The target is an antibiotic biosynthesis monooxygenase from Bacteroidota.

Target sequence: MITVKVTYTVQPAFAQQNLENIRRFMKDFREMEGFQYAVYTSADGNTFTHISHHNDAAVQQRVLAVPSFLAFQQQRDASGLTGEPQIEVLHLADAVRPII

Starting nanobody, numbered sequentially along the chain: QVQLQESGGGLVQPGGSLRLSCAASGSVLSFFRSGWYRQAPGKQREQVATIASDDIKIYADSVKGRFTISRDNAKNTVYLQMNSLKPEDTAVYYCNALLRVNEDKMSYSWGQGTQVTVSS

Backbone model:
Amino acid sequence: MITVKVTYTVQPAFAQQNLENIRRFMKDFREMEGFQYAVYTSADGNTFTHISHHNDAAVQQRVLAVPSFLAFQQQRDASGLTGEPQIEVLHLADAVRPII
Amino acid sequence: QVQLQESGGGLVQPGGSLRLSCAASGSVLSFFRSGWYRQAPGKQREQVATIASDDIKIYADSVKGRFTISRDNAKNTVYLQMNSLKPEDTAVYYCNALLRVNEDKMSYSWGQGTQVTVSS
């Protein structure tokens, strides 16, 4: 299982558009299997955290190749970010229940 | 932090060729995904070509058969060979990469862009 945490902040004027773009790629992700994907926001709505769990690297590559996800990244990166996204690879220590 | 530097853009006649390079600087363990995107004036940025760590390549329909993406892991560099160039290929070309930095960190970066102009 490959677990990734992505954290980034967008300009307030872009936050609504970012949510709409996320909803579009999440619609496409629901047609796919072998991973879990969740998006969280800060209280002000401007900082986003994406936490994903993939069965393996092949599933992760397939998720990252989804056209609606690539479109989300391009729009965020061109117009919205206040700084570079932070990307951490997390290593499962324990869980109360199976993640996937 | 990993930085991406594009080079190889310029002015070329229709039917000509260019080779774009994107060099990653900093600590790079491996390329997970990298690619080329382009943006023409007044248009949205579009995917041109991507290459995954397993060398699976994806091309936009408009460039299939004319453009080739490749990677040199020893030089931490991604290339785009552009053949049979058309005026419609005129754009700023951007490199994008998702890179493994170490066991705990990845880096996701864009280059600054390089201009490609195809005109008679």

All structures and binding effects described here were computed, and none was measured.

## Design 1: position 56

Mutating the nanobody's isoleucine 56 to threonine left predicted binding about the same. Neither side chain made lasting contact with the target from this spot in CDR2. The starting nanobody remained the parent, the best design so far and the base for the next mutation.

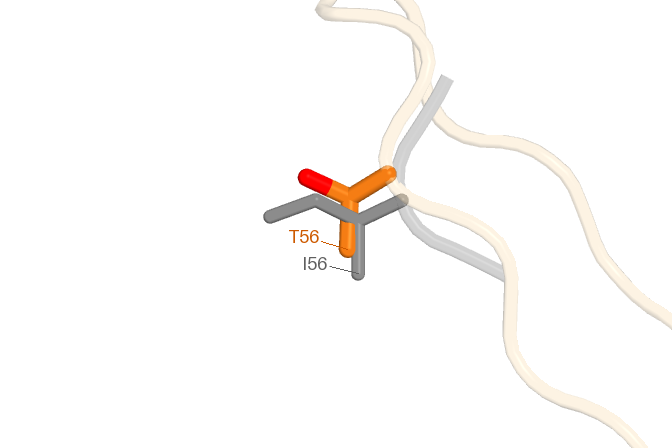
Isoleucine 56 to threonine, with the old side chain gray and the new one orange; target residues, blue in these close-ups, are too distant to appear. Dashes in these pictures mark polar contacts in a single prediction; the discussion ignores those that don't recur across predictions.

## Design 2: position 54

Changing aspartate 54 to threonine, also in CDR2, weakened predicted binding. Neither residue engaged the target consistently, so the contacts do not explain the drop. Asp54 stayed.

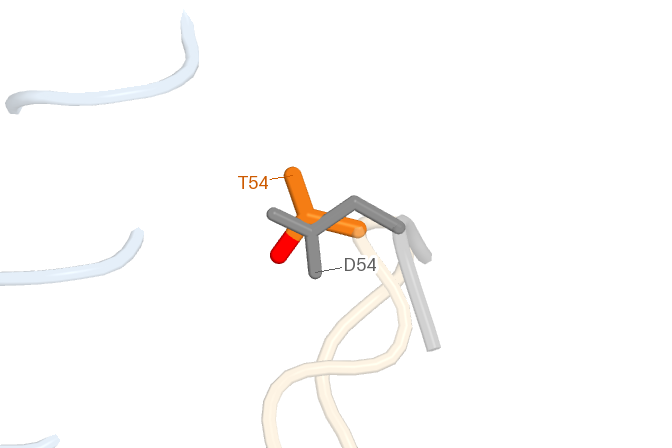
Aspartate 54 to threonine, with no target residue near enough to draw.

## Design 3: positions 32 and 107

With phenylalanine 32 to alanine and serine 107 to leucine, predicted binding hardly moved. In CDR1, Phe32 had rested against the target's Gln60, Gln61 and Leu64. Alanine gave up that packing but kept the backbone hydrogen bond to Gln61, which needs no particular side chain. In CDR3, leucine only grazed the target's Ile87, as serine had. The aromatic ring seemed dispensable, but neither mutation was kept.

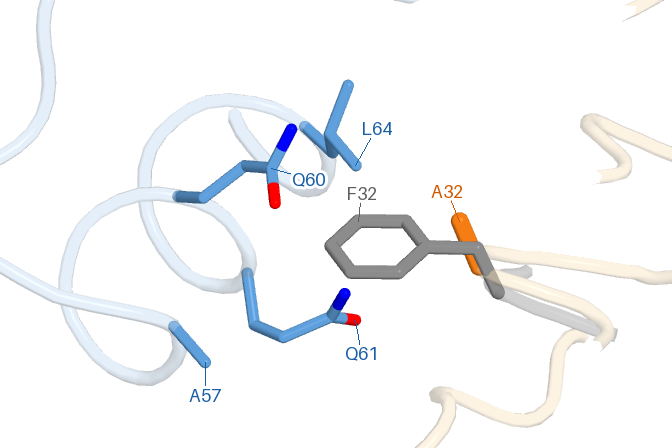
Phenylalanine 32 to alanine, beside the target's Gln60, Gln61 and Leu64.

## Design 4: position 32

Phenylalanine 32 to tyrosine made little difference to predicted binding. Tyrosine still lay against the target's Gln60 and Leu64 and kept the backbone bond to Gln61, though it no longer packed there, while the binder's Met106 picked up the target's Val4. The added hydroxyl found no partner, and the parent stood.

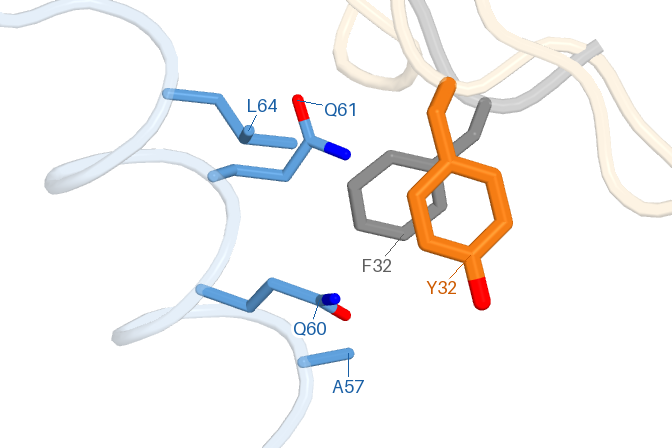
Tyrosine replacing phenylalanine 32, near the target's Gln60, Gln61 and Leu64.

## Design 5: position 106

Predicted binding was weaker after mutating methionine 106 to isoleucine. Met106 in CDR3 sat on the target's strand residues Ile87 and Val89, with a backbone-to-backbone hydrogen bond to Ile87. Isoleucine preserved all this and reached Val4 too. Elsewhere, however, the binder's Gln1 lost its hydrogen bond to the target's Glu84, and Arg100 came off Val89. The stiffer, branched side chain may have disturbed its surroundings in this parent, and it was not retained.

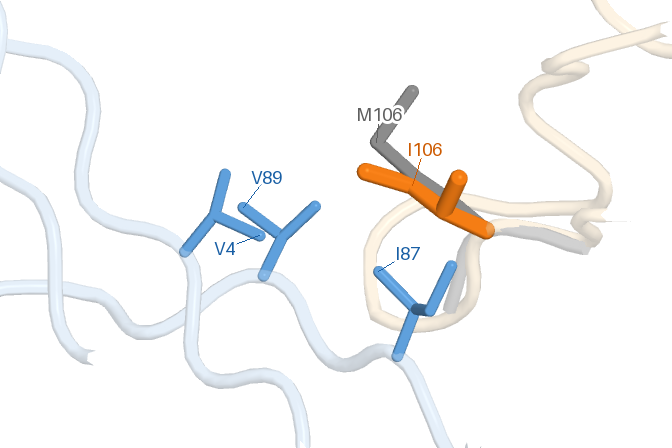
Methionine 106 to isoleucine, with the target's Val4, Ile87 and Val89.

## Design 6: positions 53 and 58

Serine 53 to arginine, paired with isoleucine 58 to leucine, gave weaker predicted binding. Ser53 had hydrogen-bonded to the target's Gln61, whereas arginine leaned against it and bonded through the backbone. Position 58 skimmed the target's Ala65 with either side chain, and the binder's Gln1 again let go of Glu84. The two CDR2 mutations could not be judged separately, and both were dropped.

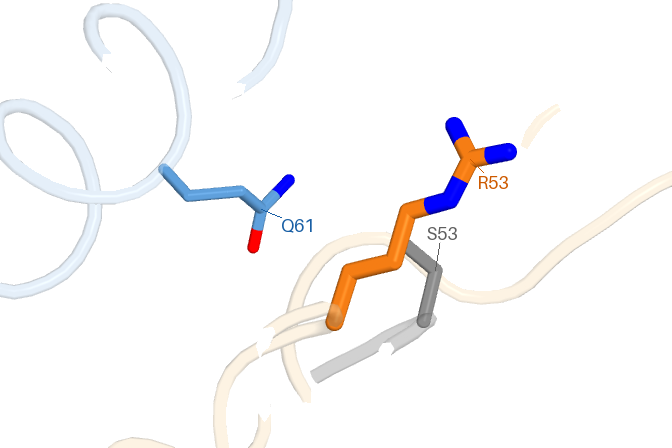
Serine 53 to arginine, next to the target's Gln61.

## Design 7: positions 106 and 107

Combining methionine 106 to leucine with serine 107 to phenylalanine weakened predicted binding. Leu106 still covered the target's Ile87 and Val89 but lacked the backbone bond to Ile87, and Phe107 made no lasting contact. The binder's Arg100, Glu103 and Gln1 lost their holds on Val89, His91 and Glu84, respectively. A looser CDR3 probably outweighed new CDR2 contacts with the target's Gln61 and Ala65, and the parent was unchanged.

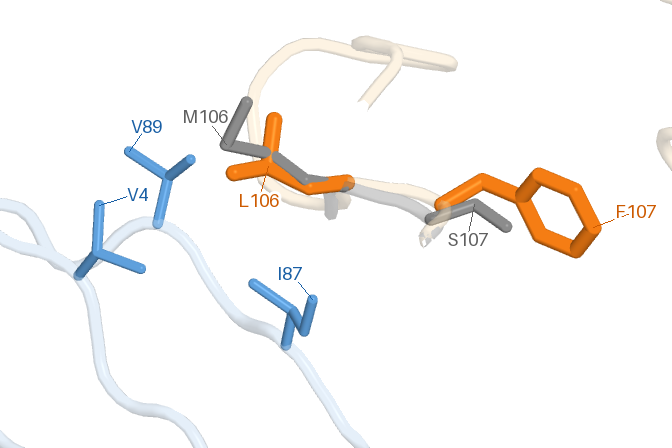
Methionine 106 to leucine and serine 107 to phenylalanine, by the target's Val4, Ile87 and Val89.

## Design 8: positions 98 and 107

Leucine 98 to tyrosine together with serine 107 to leucine also made predicted binding weaker. The larger Tyr98 in CDR3 pressed against the target's Leu64 and Ile87, which leucine had only brushed, while position 107 stayed peripheral. But the binder lost Met106's backbone bond to Ile87 and Gln1's bond to Glu84. Extra bulk may have come at the expense of backbone pairing, and neither mutation went forward.

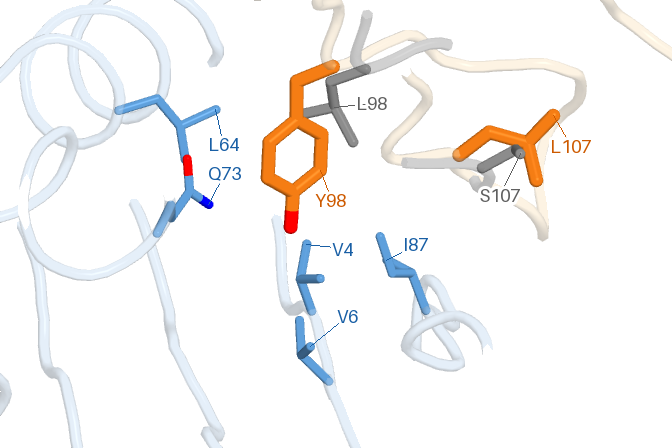
Leucine 98 to tyrosine and serine 107 to leucine, with target residues including Leu64 and Ile87.

## Design 9: position 103

Swapping glutamate 103 to glutamine had no clear effect on predicted binding. Both residues hydrogen-bonded to the target's His91 through their backbone, so the negative charge in this part of CDR3 appeared to matter little. Glu103 was left in place.

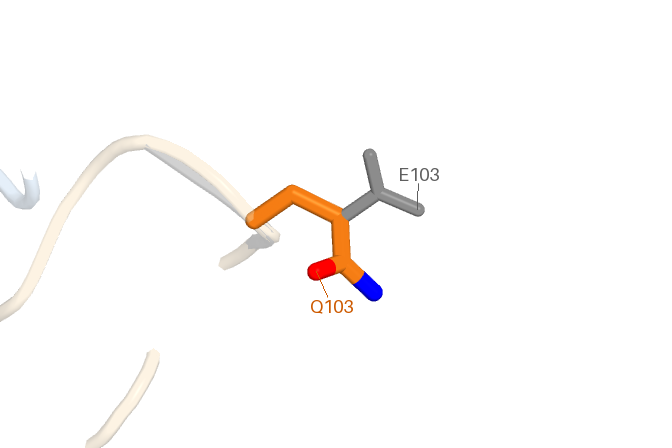
Glutamate 103 to glutamine, with no target residue close enough to be shown.

## Design 10: positions 108 and 109

Tyrosine 108 to glycine plus serine 109 to aspartate produced weaker predicted binding. Tyr108 in CDR3 had nestled against the target's Gln73, Asp77 and Ile87 and hydrogen-bonded to Asp77. Glycine kept only a faint touch on Ile87, and position 109 engaged nothing steadily before or after. The nanobody moved, with Phe32 turning toward the target's Ile2 and Val89 and Arg33 losing its bond to the backbone of Leu64. The missing ring is the likelier cause, though it was not removed alone. The pair was discarded.

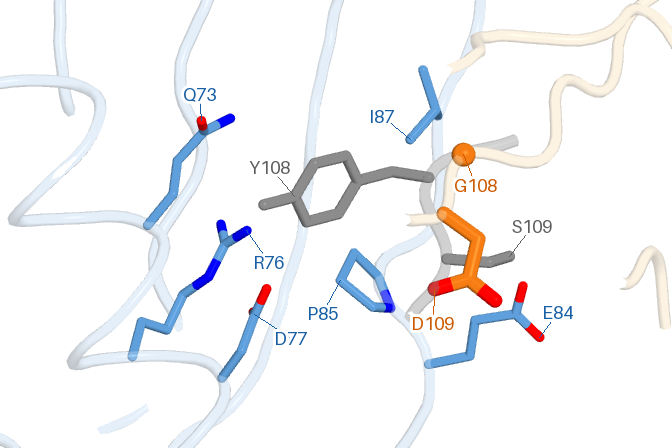
Tyrosine 108 to glycine and serine 109 to aspartate, near the target's Gln73, Asp77 and Ile87.

## Design 11: positions 33 and 53

After arginine 33 to tyrosine and serine 53 to proline, predicted binding was far weaker. Arg33 in CDR1 had hydrogen-bonded to the target's Gln73 and the backbone of Leu64, and Ser53 to Gln61. The variant could not be placed reliably, so its contacts are unknown. Tyrosine lacks arginine's flexible reach, and proline cannot donate a hydrogen bond, so either could have been responsible. Neither was kept.

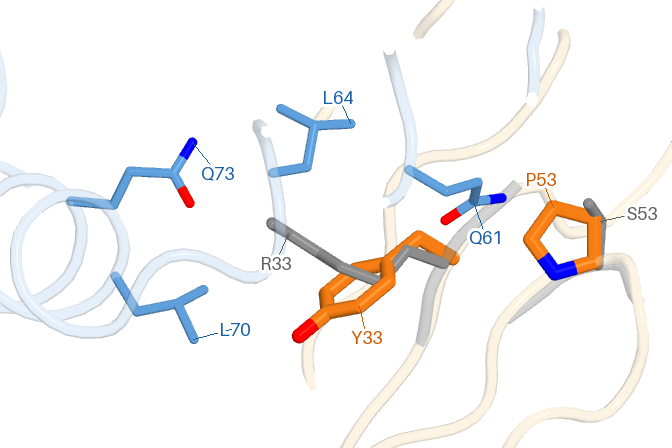
Arginine 33 to tyrosine and serine 53 to proline, laid onto the parent's pose beside the target's Gln61, Leu64 and Gln73.

## Design 12: positions 32 and 58

With phenylalanine 32 to leucine and isoleucine 58 to leucine, predicted binding was stronger. The nanobody settled differently: Leu32 kept only the target's Leu64, while Leu58 left the edge of Ala65 to lie along helical Pro67, Leu70, Ala71 and Gln74. The binder's Arg33 traded its bond to the Leu64 backbone for a salt bridge with Asp77, despite nearing the like-charged Arg76. Hydrogen bonds from its Gln1 and Ser53 were lost.

The new, largely hydrophobic packing plausibly paid for those losses. Leu58 had not made it in design 6, so it cannot take sole credit. This design became the parent.

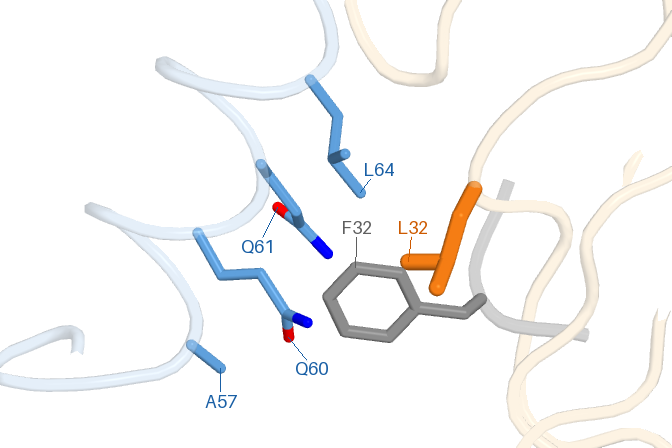
Phenylalanine 32 to leucine, beside the target's Gln60, Gln61 and Leu64.

## Design 13: position 56

On the new parent, isoleucine 56 to threonine strengthened predicted binding. Unlike in design 1, this position now touched the target's Leu70, and it did so with either residue. A smaller, more polar side chain may suit the rim of that patch, but the contacts show no clear reason. Thr56 was carried forward.

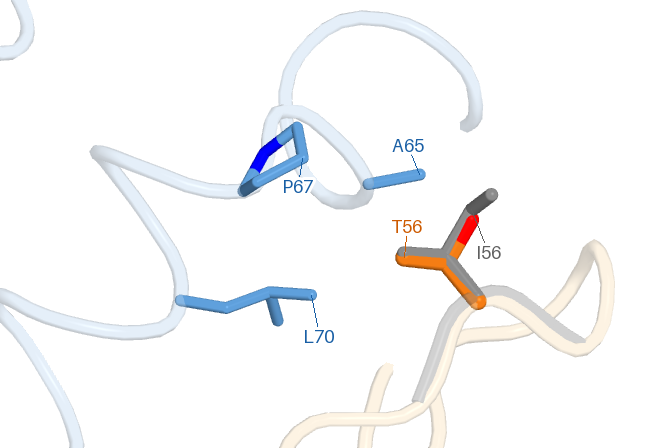
Isoleucine 56 to threonine, by the target's Ala65, Pro67 and Leu70.

## Design 14: position 106

Methionine 106 to isoleucine left predicted binding essentially level this time. Both side chains covered the target's Val4, Ile87 and Val89, and the binder's Asp54 gained contact with Gln61. The penalty in design 5 apparently depended on that parent. With no clear gain, Met106 stayed.

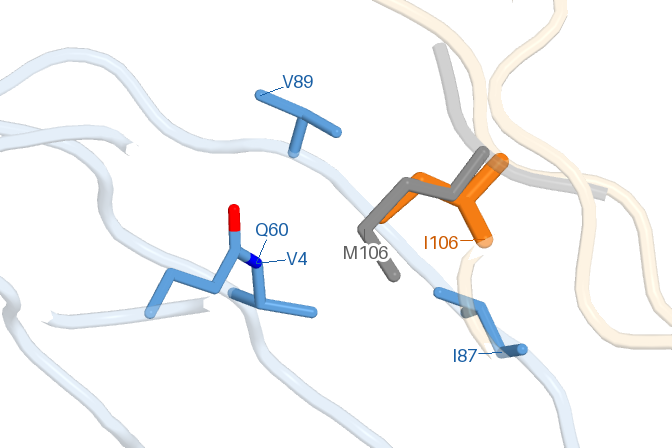
Isoleucine replacing methionine 106, with the target's Val4, Ile87 and Val89.

## Design 15: positions 52, 98 and 106

Alanine 52 to valine, leucine 98 to methionine and methionine 106 to isoleucine together gave stronger predicted binding. Position 52 in CDR2 went from touching the target's Ala65 and Leu70 to touching Leu64 and Ala65. Met98 made firm contact with Leu64, and Ile106 restored the backbone bond to Ile87 while keeping the hydrophobic packing.

As the nanobody repositioned, its Leu32 left the target's Leu64, and Arg33 moved away from Arg76 to rebond with the Leu64 backbone. Framework Arg45 reached the target's Gln74. Since Ile106 alone had been neutral, the gain probably needed at least one of the other mutations, perhaps through a snugger fit around Leu64. All three joined the parent.

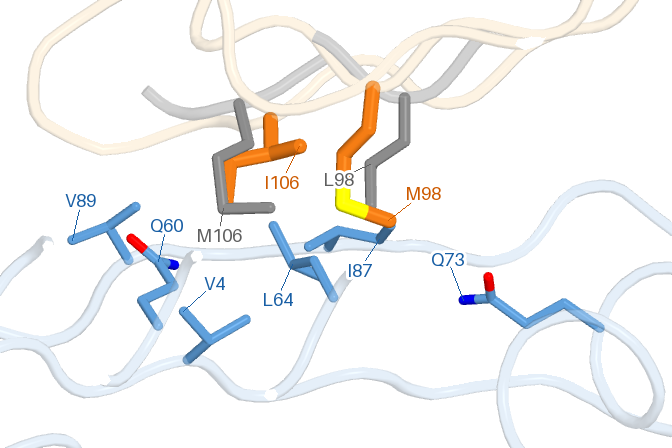
Methionine 106 to isoleucine and leucine 98 to methionine, with target residues including Val4, Leu64, Ile87 and Val89.

## Design 16: positions 50, 53 and 103

Predicted binding became much weaker with threonine 50 to valine, serine 53 to isoleucine and glutamate 103 to threonine. Val50 lost threonine's contact with the target's Leu70, Ile53 touched Gln61 without serine's hydrogen bond, and Thr103 no longer bonded to His91. The nanobody slid, taking Arg33 from the target's Leu64 and Leu70 toward Asp77. No single mutation could be blamed, and all were set aside.

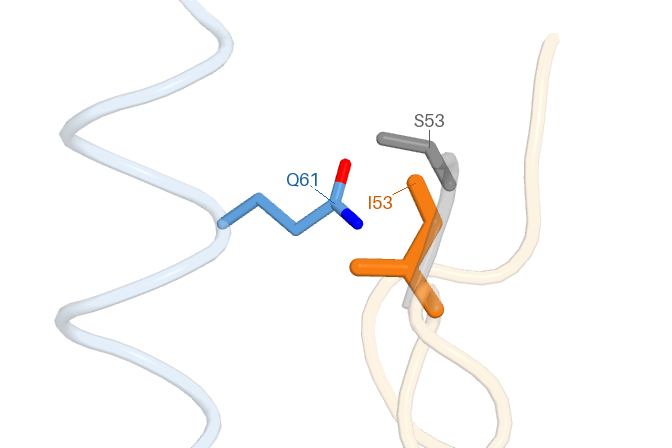
Serine 53 to isoleucine, next to the target's Gln61.

## Design 17: position 100

Changing arginine 100 to threonine weakened predicted binding. Arg100 in CDR3 had lain against the target's Val89, which the shorter threonine did not steadily reach, and the binder's Ile106 lost its backbone bond to Ile87. Arginine's long side chain may help brace the loop against that strand, and it was retained.

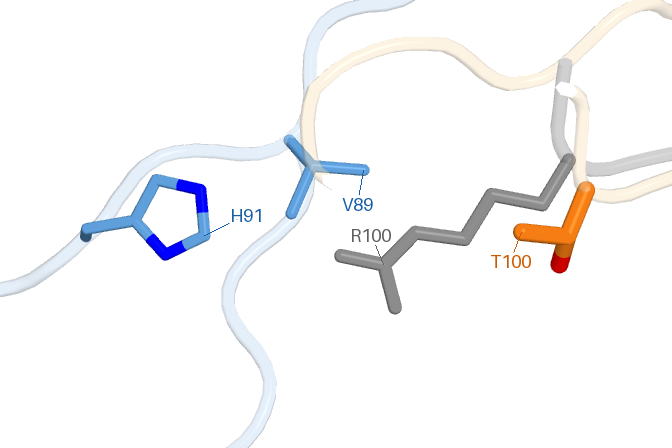
Arginine 100 to threonine, near the target's Val89 and His91.

## What the predictions favor

Design 15 was the best overall, with a confidently modelled interface and far stronger predicted binding than the start. It carried Leu32, Val52, Thr56, Leu58, Met98 and Ile106.

Final sequence: QVQLQESGGGLVQPGGSLRLSCAASGSVLSFLRSGWYRQAPGKQREQVATIVSDDTKLYADSVKGRFTISRDNAKNTVYLQMNSLKPEDTAVYYCNAMLRVNEDKISYSWGQGTQVTVSS

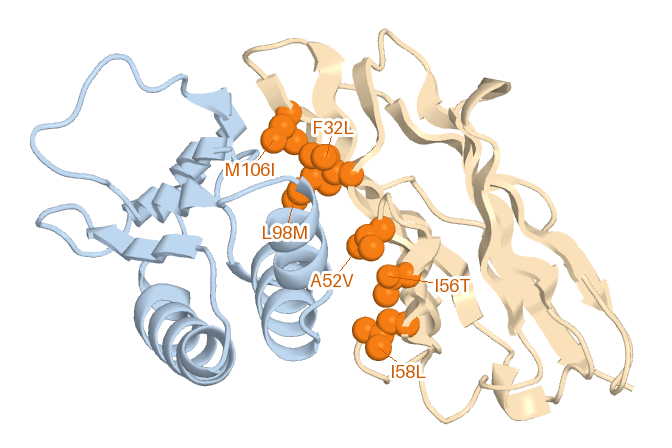
The final complex, with the target pale blue, the nanobody pale orange and side chains that differ from the start as orange spheres.

Along the target's strand, the predictions favor CDR3 backbone hydrogen bonds to Ile87, Val89 and His91. They also favor isoleucine or methionine at binder position 106, over the target's Val4, Ile87 and Val89, and a long side chain such as Arg100 beside Val89.

On the helices, they favor medium-sized hydrophobic residues, with the binder's Val52 and Met98 at the target's Leu64 and its Leu58 at Pro67. Polar partners complete the fit: the binder's Arg33 for the Leu64 backbone and Gln73, Ser53 for Gln61, and aromatic hydrogen-bond donors Tyr108 and Trp110 for Asp77. Position 32 does not appear to need a ring.

The predictions argue against shortening the binder's Arg100, replacing Asp54 with threonine, or adding CDR3 bulk that costs backbone pairing. Replacing Arg33, Ser53 or Tyr108 also looks risky, although each was only changed alongside other mutations.